How does a binder grip a surface made largely of loops, where exposed backbone and charges of both signs surround a few hydrophobic side chains? Polar groups that lose their water need new partners, and nonpolar ones need a close fit. This is the problem posed by a site on the beta-hydroxyacyl-(acyl-carrier-protein) dehydratase FabA/FabZ from Desulfovibrionaceae, approached here with a 116-residue nanobody. Every structure and binding outcome below is computed rather than measured.

Target sequence: MDLRNHIENSATTLESRDGAYTRSFCFKPDFPGFDGHFPDNPILPGVVQVLLGELSSLIGLSAEYPNKKFTLESVTRCKFLRPVKPDETLCLKFTIKAKELKYITICSLTVNGETAASYQLIFSPKADL

Starting nanobody: EVQLVESGGGLVQPGRSLTLSCAASGFIEDIDLTGWYRQAPGKQRELVAAIAGRNIIYADSVKGRFTISRDNAKNSIYLQMNSLRPEDTALYYCAARGPYSILAYWGQGTQVTVSS

Here is the predicted structure of the unmutated complex.
Amino acid sequence: MDLRNHIENSATTLESRDGAYTRSFCFKPDFPGFDGHFPDNPILPGVVQVLLGELSSLIGLSAEYPNKKFTLESVTRCKFLRPVKPDETLCLKFTIKAKELKYITICSLTVNGETAASYQLIFSPKADL
Amino acid sequence: EVQLVESGGGLVQPGRSLTLSCAASGFIEDIDLTGWYRQAPGKQRELVAAIAGRNIIYADSVKGRFTISRDNAKNSIYLQMNSLRPEDTALYYCAARGPYSILAYWGQGTQVTVSS
Repeated sequence: MDLRNHIENSATTLESRDGAYTRSFCFKPDFPGFDGHFPDNPILPGVVQVLLGELSSLIGLSAEYPNKKFTLESVTRCKFLRPVKPDETLCLKFTIKAKELKYITICSLTVNGETAASYQLIFSPKADL
Repeated sequence: EVQLVESGGGLVQPGRSLTLSCAASGFIEDIDLTGWYRQAPGKQRELVAAIAGRNIIYADSVKGRFTISRDNAKNSIYLQMNSLRPEDTALYYCAARGPYSILAYWGQGTQVTVSS
């Protein structure tokens, strides 16, 4: 089972509230996303935290724009402000902004109301194949 | 080829309920997105409710009042609309998309009018 499937199986349903999307995750110590990071002190890697936003953003974008498919182009304004450990409830919140030809999701991850990460994801529509 | 046909629209009084149905024909075995969208006169089409994999997403304006569901055996999706308001008046479209399709298939729409 690949990492994407493990993430989706750990996630709550994506919800829309007050113009934003929210979703929660709780990763057990055996979650493969901790692999090797770090022995005896598992901490969720920043790249996995960004992946949570990417996967969830694609769901929201698909629902909002069913006639478009999206590719992640870049991650900007990325900050990691506290470690995320196993068994903590991680709350993702993001909003979608459409600006010119770009679709931007503004994402934050919190644990008990404290910001663990913030970042922006920039997507473009896929070219027709 | 997929064809979607909506039904269940009509004229109803505020506070009443309607159920919209969308029957699909053709080969839609692996739909990864399906949902209801609406367009009021002079406005752009907007999301009402969607099923994307295991996720169910509602627009803020309908959350708690509308329920989307899917019956794979009947190849159909439904929208239960409770506590209808005049601002729910619109042409309601159903849409479906497979994981490999760039574009969604759309129905022709069913009119819902909420008025005294």

Numbering runs sequentially along each chain, without an antibody scheme. Each round is compared with the baseline, the best design up to that point.

## Round 1: positions 54 and 100

The nanobody receives p.Arg54Trp in CDR2 and p.Tyr100Val in CDR3, and computed binding stays about level. Arg54 hydrogen-bonds to the backbone of target Glu8, whereas tryptophan only grazes target Thr13. Tyr100 brushes target Lys69, and valine finds no lasting partner. Neither original side chain seems essential, and the baseline stands.

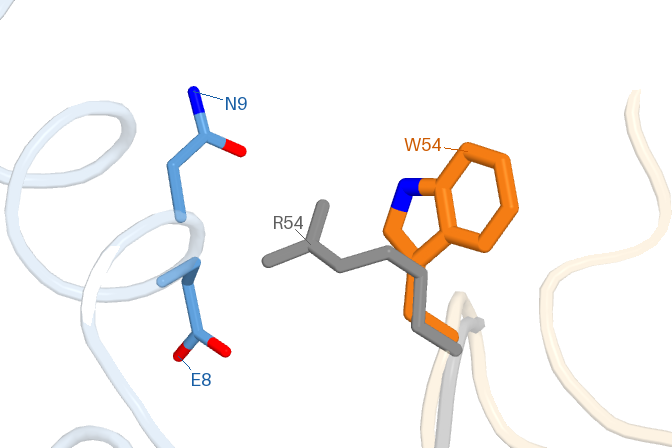
The p.Arg54Trp replacement near target Glu8 and Asn9, with the old side chain gray, the new one orange and target residues blue. Throughout, dashed lines are the polar contacts of just the one model drawn; the description keeps to bonds found in a majority of the models.

## Round 2: positions 55 and 97

Pairing p.Asn55Met in CDR2 with p.Arg97Gln in CDR3 is strongly disfavored by the calculation. In the baseline, Asn55 hydrogen-bonds to the target's Leu14 backbone and Arg23 while resting against Ile59. Arg97 bonds to target Ser62 and the backbone of Pro66 and Lys68. The variant has no reliable placement on the target, plausibly because these polar links are disrupted, though the replacements cannot be judged separately. Both are dropped.

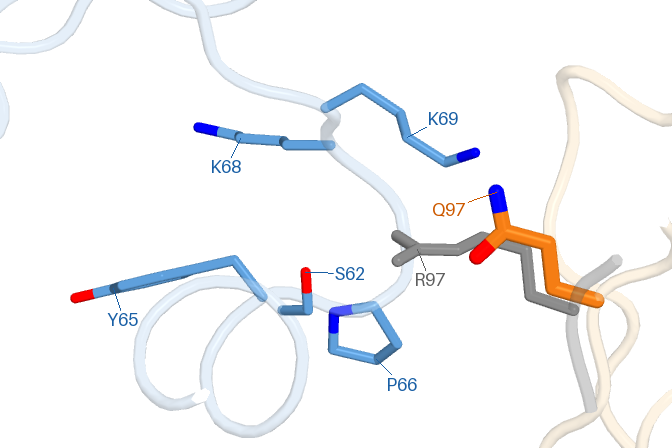
The p.Arg97Gln replacement, overlaid on the earlier design's pose, with target Ser62, Pro66, Lys68 and Lys69.

## Round 3: leucine at 102

With p.Ile102Leu in CDR3, the nanobody is expected to bind about as well as before. Isoleucine lies against Asp128 and Leu129 at the target's C-terminus. Leucine keeps Leu129 and trades Asp128 for target Lys69 and Lys126. The exchange appears even, so Ile102 stays.

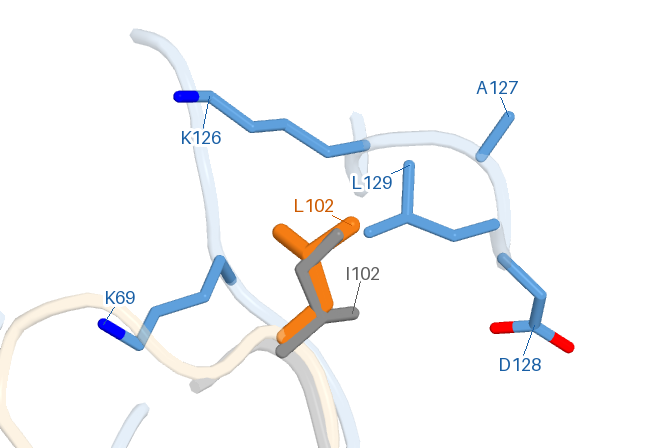
The p.Ile102Leu replacement among target Lys69, Lys126, Asp128 and Leu129.

## Round 4: proline at 102

The calculation neither favors nor disfavors p.Ile102Pro. Proline gives up isoleucine's packing and only skims target Asn67, Lys68, Lys69 and Leu129. Since this costs nothing evident, the original packing probably contributes little. The baseline is unchanged.

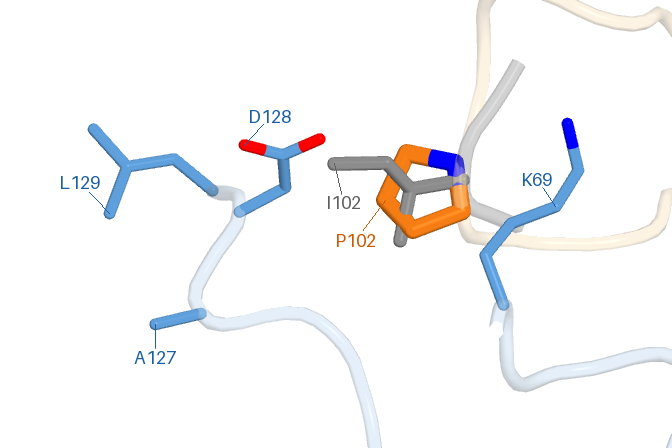
The p.Ile102Pro replacement beside target Lys69, Ala127, Asp128 and Leu129.

## Round 5: phenylalanine at 55

Computed binding goes down sharply with p.Asn55Phe alone. A phenyl ring cannot reproduce the amide's hydrogen bonds to the target's Leu14 backbone and Arg23, and it may be too bulky for the space beside Ile59. No dependable pose emerges, so that explanation is an inference, but the loss does trace to this one CDR2 position. Asn55 is retained.

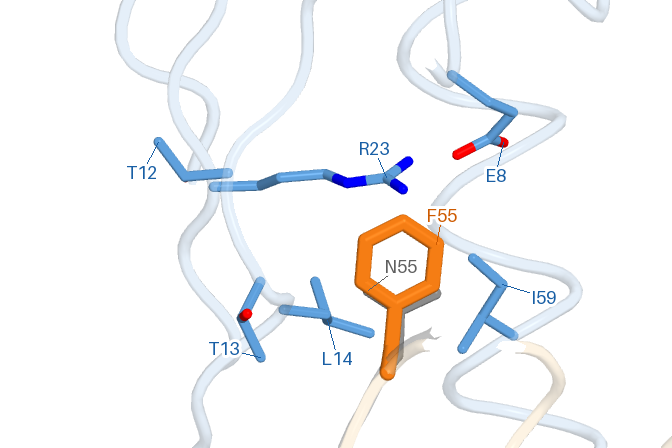
The p.Asn55Phe replacement with target Thr13, Leu14, Arg23 and Ile59.

## Round 6: glutamate at 102

Introducing a charge through p.Ile102Glu leaves computed binding essentially unchanged. Glutamate leans on target Lys69 instead of Asp128 and Leu129, while the nanobody's Leu103 picks up the Leu129 contact. Position 102 thus accepts branched, cyclic and acidic residues, suggesting that its side chain is peripheral to binding. The replacement is not carried forward.

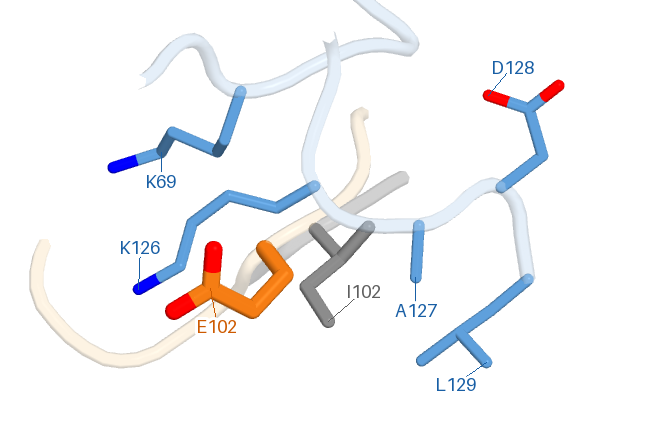
The p.Ile102Glu replacement near target Lys69, Lys126, Asp128 and Leu129.

## Round 7: positions 55 and 58

A variant with p.Asn55Tyr and p.Tyr58His, both in CDR2, is expected to be a much weaker binder. It cannot be placed with confidence and is set aside. Tyr58 has only a glancing contact with target Ser16, so suspicion falls on another large ring displacing the hydrogen bonds of Asn55. An effect of His58 cannot be excluded.

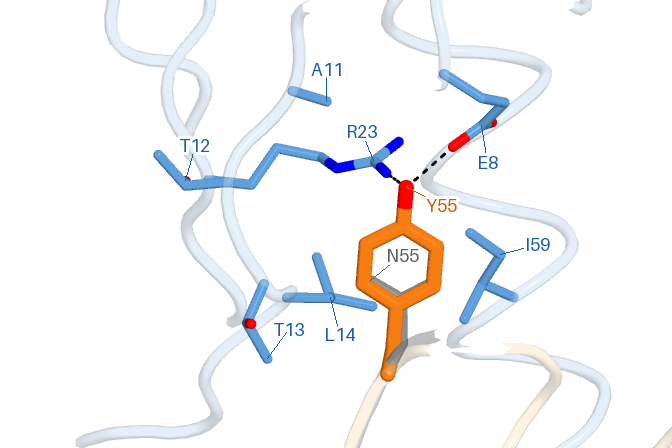
The p.Asn55Tyr replacement amid target Thr12, Leu14, Arg23 and Ile59.

## Round 8: positions 55 and 104

When p.Asn55Phe is combined with p.Ala104Tyr in CDR3, computed binding goes far down. Ala104 normally sits against target Pro66 and bonds through its backbone to target Asn67, but the variant yields no trustworthy pose for comparison. Phe55 alone already causes a large loss, so little can be learned about Tyr104. Neither is kept.

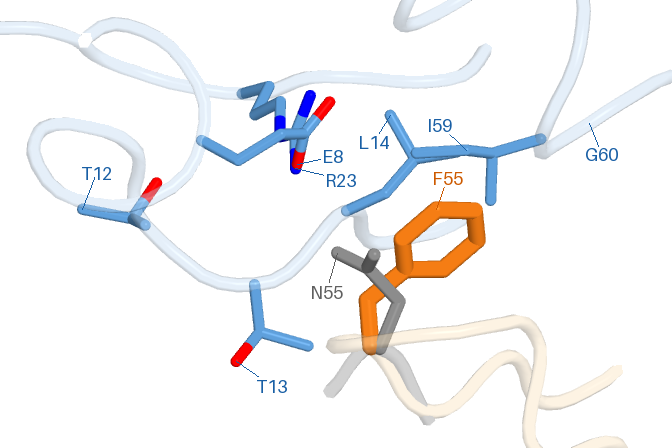
The p.Asn55Phe replacement, superimposed on the earlier design's pose, near target Leu14, Arg23, Ile59 and Gly60.

## Round 9: valine at 50

The CDR2 replacement p.Ala50Val makes no appreciable difference to predicted binding. Valine turns a faint touch on target Ala63 into real packing. Elsewhere, nanobody Leu33 leaves target Pro66, nanobody Asp60 loses its bond to target Ser16, and nanobody Arg54 switches from the target's Glu8 backbone to Asn9. Gains and losses may cancel, and Ala50 remains.

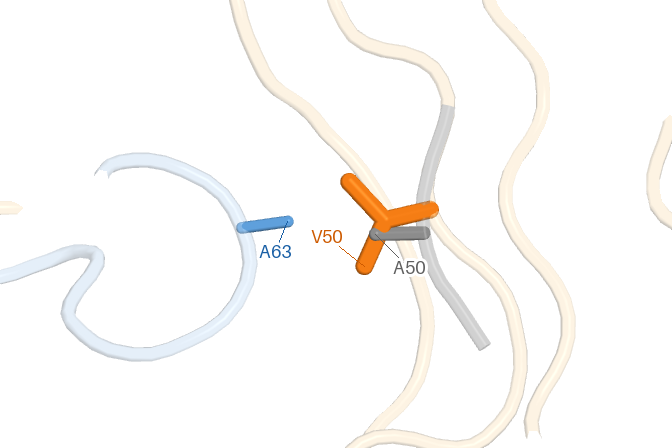
The p.Ala50Val replacement next to target Ala63.

## Round 10: valine at 52

With p.Ala52Val, also in CDR2, computed binding goes up. Alanine hardly reaches target Ile59, whereas valine settles against both Ile59 and Ala63, a helical turn apart. The nanobody's Ala50 now packs against target Ala63 too. Valine's extra methyl groups probably fill spare room over this hydrophobic face, and no established contact is sacrificed. This variant becomes the baseline.

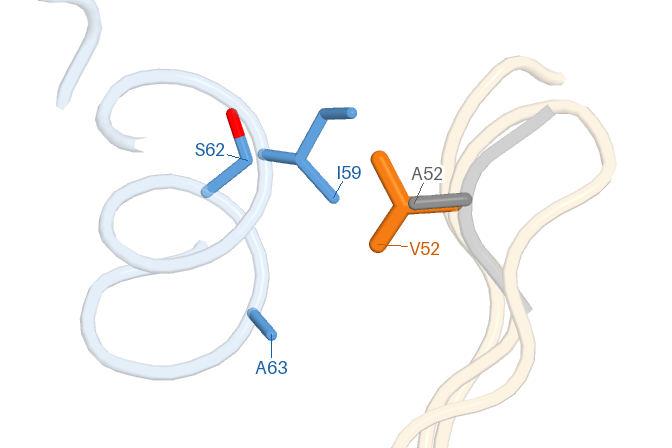
The p.Ala52Val replacement with target Ile59, Ser62 and Ala63.

## Round 11: positions 55 and 57

The CDR2 pair p.Asn55Met and p.Ile57Leu is heavily disfavored relative to the Val52 baseline. There, Asn55 bonds to the target's Leu14 backbone and contacts Ile59, while Ile57 lightly skirts target residues including Tyr21 and Ala63. The variant has no convincing pose and is discarded. Methionine, like the aromatic rings, is larger than asparagine and lacks its amide, which may explain the loss, although Leu57 could contribute.

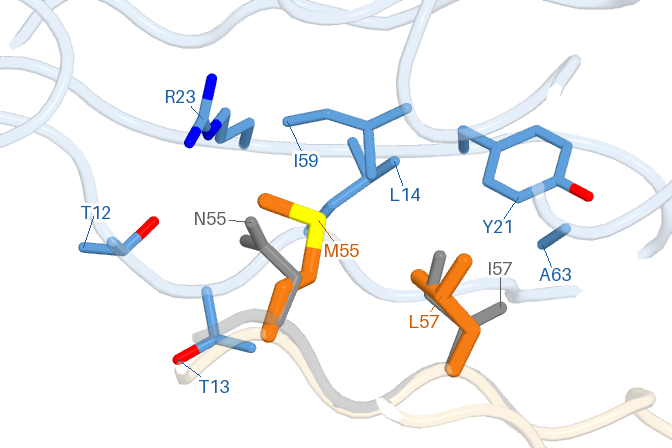
The p.Asn55Met and p.Ile57Leu replacements, overlaid on the earlier design's pose, with target Leu14, Tyr21, Arg23, Ile59 and Ala63.

## Round 12: isoleucine at 97

On its own, p.Arg97Ile in CDR3 is expected to give a far weaker binder. Arginine's long side chain donates hydrogen bonds to target Ser62 and the backbone of Pro66 and Lys68, while isoleucine merely rests on Pro66. Nanobody Ala104 gains contact with target Leu129, but Leu33 loses target Pro66, and Ala50 and Val52 lose target Ala63. Arg97 thus seems to seat the wider interface, despite the like charge of target Lys69 nearby, and it stays.

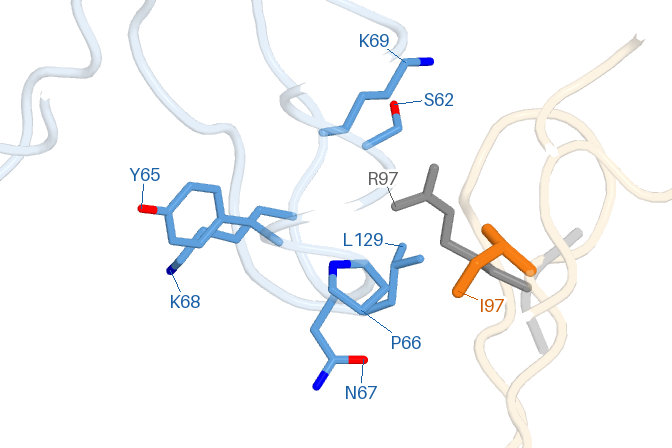
The p.Arg97Ile replacement beside target Ser62, Pro66, Lys68 and Lys69.

## Round 13: positions 97 and 100

Computed binding goes down steeply with p.Arg97Leu and p.Tyr100Phe in CDR3. Leucine keeps contact with target Lys69 but makes none of arginine's hydrogen bonds, and Phe100 has no stable partner. The backbone bonds from nanobody Pro99 and Ser101 to target Lys69 disappear, as does the packing of Ala50 on target Ala63. Given round 12, losing arginine is the likelier cause. The baseline holds.

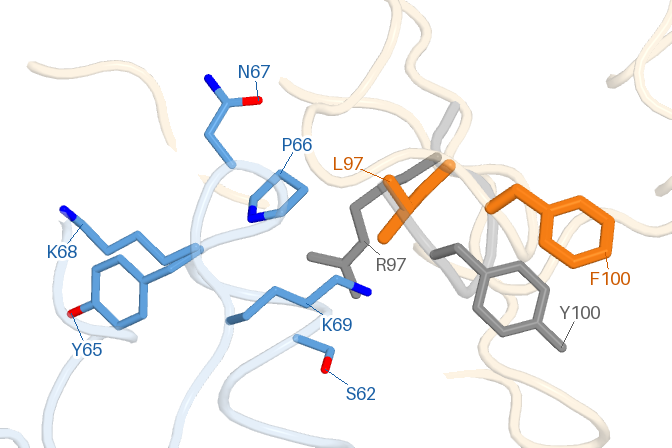
The p.Arg97Leu and p.Tyr100Phe replacements with target Ser62 and Tyr65 through Lys69.

## Round 14: positions 97 and 98

The calculation strongly disfavors the adjacent CDR3 replacements p.Arg97Ile and p.Gly98Asp. Gly98 only just meets target Lys69, and an aspartate might in principle pair with that lysine. No reliable pose supports such a pairing, however, and Asp98 does not rescue the loss already seen with Ile97. Both replacements are left behind.

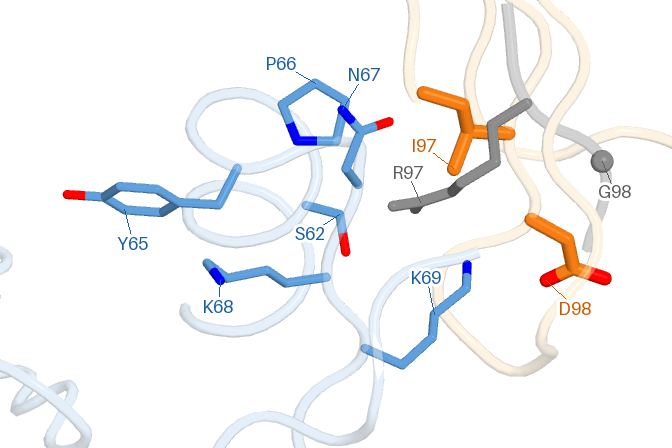
The p.Arg97Ile and p.Gly98Asp replacements near target Ser62, Pro66, Lys68 and Lys69.

## Round 15: positions 101 and 103

Together, p.Ser101Glu and p.Leu103His in CDR3 are favored by the calculation. Glu101 keeps serine's backbone bond to target Lys69, with no salt bridge evident. Where Leu103 simply lies against target Asn67, histidine hydrogen-bonds to that residue's backbone, and it also bonds to and packs against target Asp128. Nanobody Ile102 gains packing and a backbone-to-backbone bond with target Lys68, and Arg54 reaches the backbone of target Ala11. A polar ring plausibly suits this polar corner, but neither replacement is tested alone, so the credit belongs to the pair. Both enter the baseline.

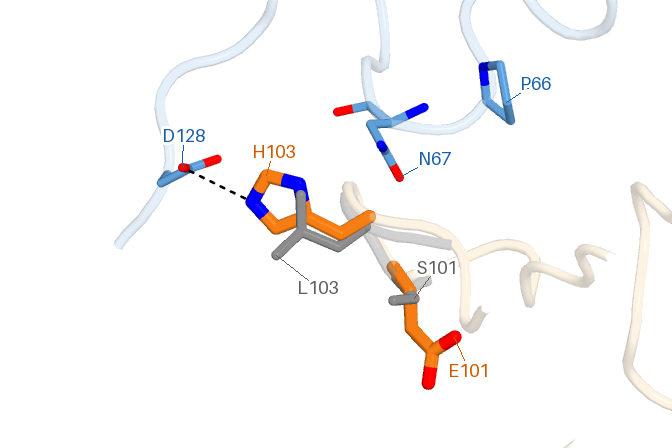
The p.Leu103His and p.Ser101Glu replacements with target Pro66, Asn67 and Asp128.

The best design overall carries p.Ala52Val, p.Ser101Glu and p.Leu103His, and it is expected to be a much stronger binder than the starting nanobody. Its interface is predicted with confidence.

Final nanobody: EVQLVESGGGLVQPGRSLTLSCAASGFIEDIDLTGWYRQAPGKQRELVAAIVGRNIIYADSVKGRFTISRDNAKNSIYLQMNSLRPEDTALYYCAARGPYEIHAYWGQGTQVTVSS

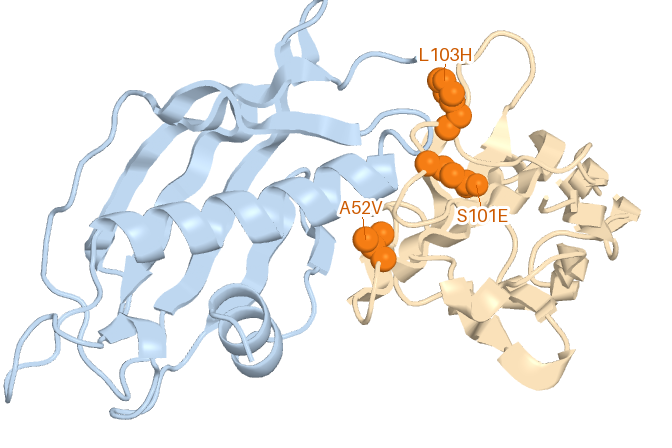
The whole final complex, with the target pale blue, the nanobody pale orange and side chains that differ from the start as orange spheres.

Against this target, the predictions favor a binder that satisfies exposed loop backbone. On the nanobody, that means a compact amide at 55 and arginine's long hydrogen-bond donor at 97. They also favor valine at 52, covering the target's Ile59 and Ala63, and the polar pair Glu101 and His103, in a CDR3 whose backbone bonds along target Pro66 to Lys69.

Other nanobody residues support the modelled interface but are never varied. Leu33, Tyr37, Leu47 and Trp106 supply aliphatic and aromatic packing around target Ala63 and Pro66. The nanobody's Asp60 and Lys63 supply polar bonds to the target stretch from Glu15 to Gly19, including a salt bridge between Lys63 and Glu15.

The predictions tolerate the replacements tried at nanobody positions 50, 54, 100 and 102 without rewarding them. What they argue against is a larger, more hydrophobic residue at 55 or a shorter, uncharged one at 97, since every variant carrying either loses much of its computed binding.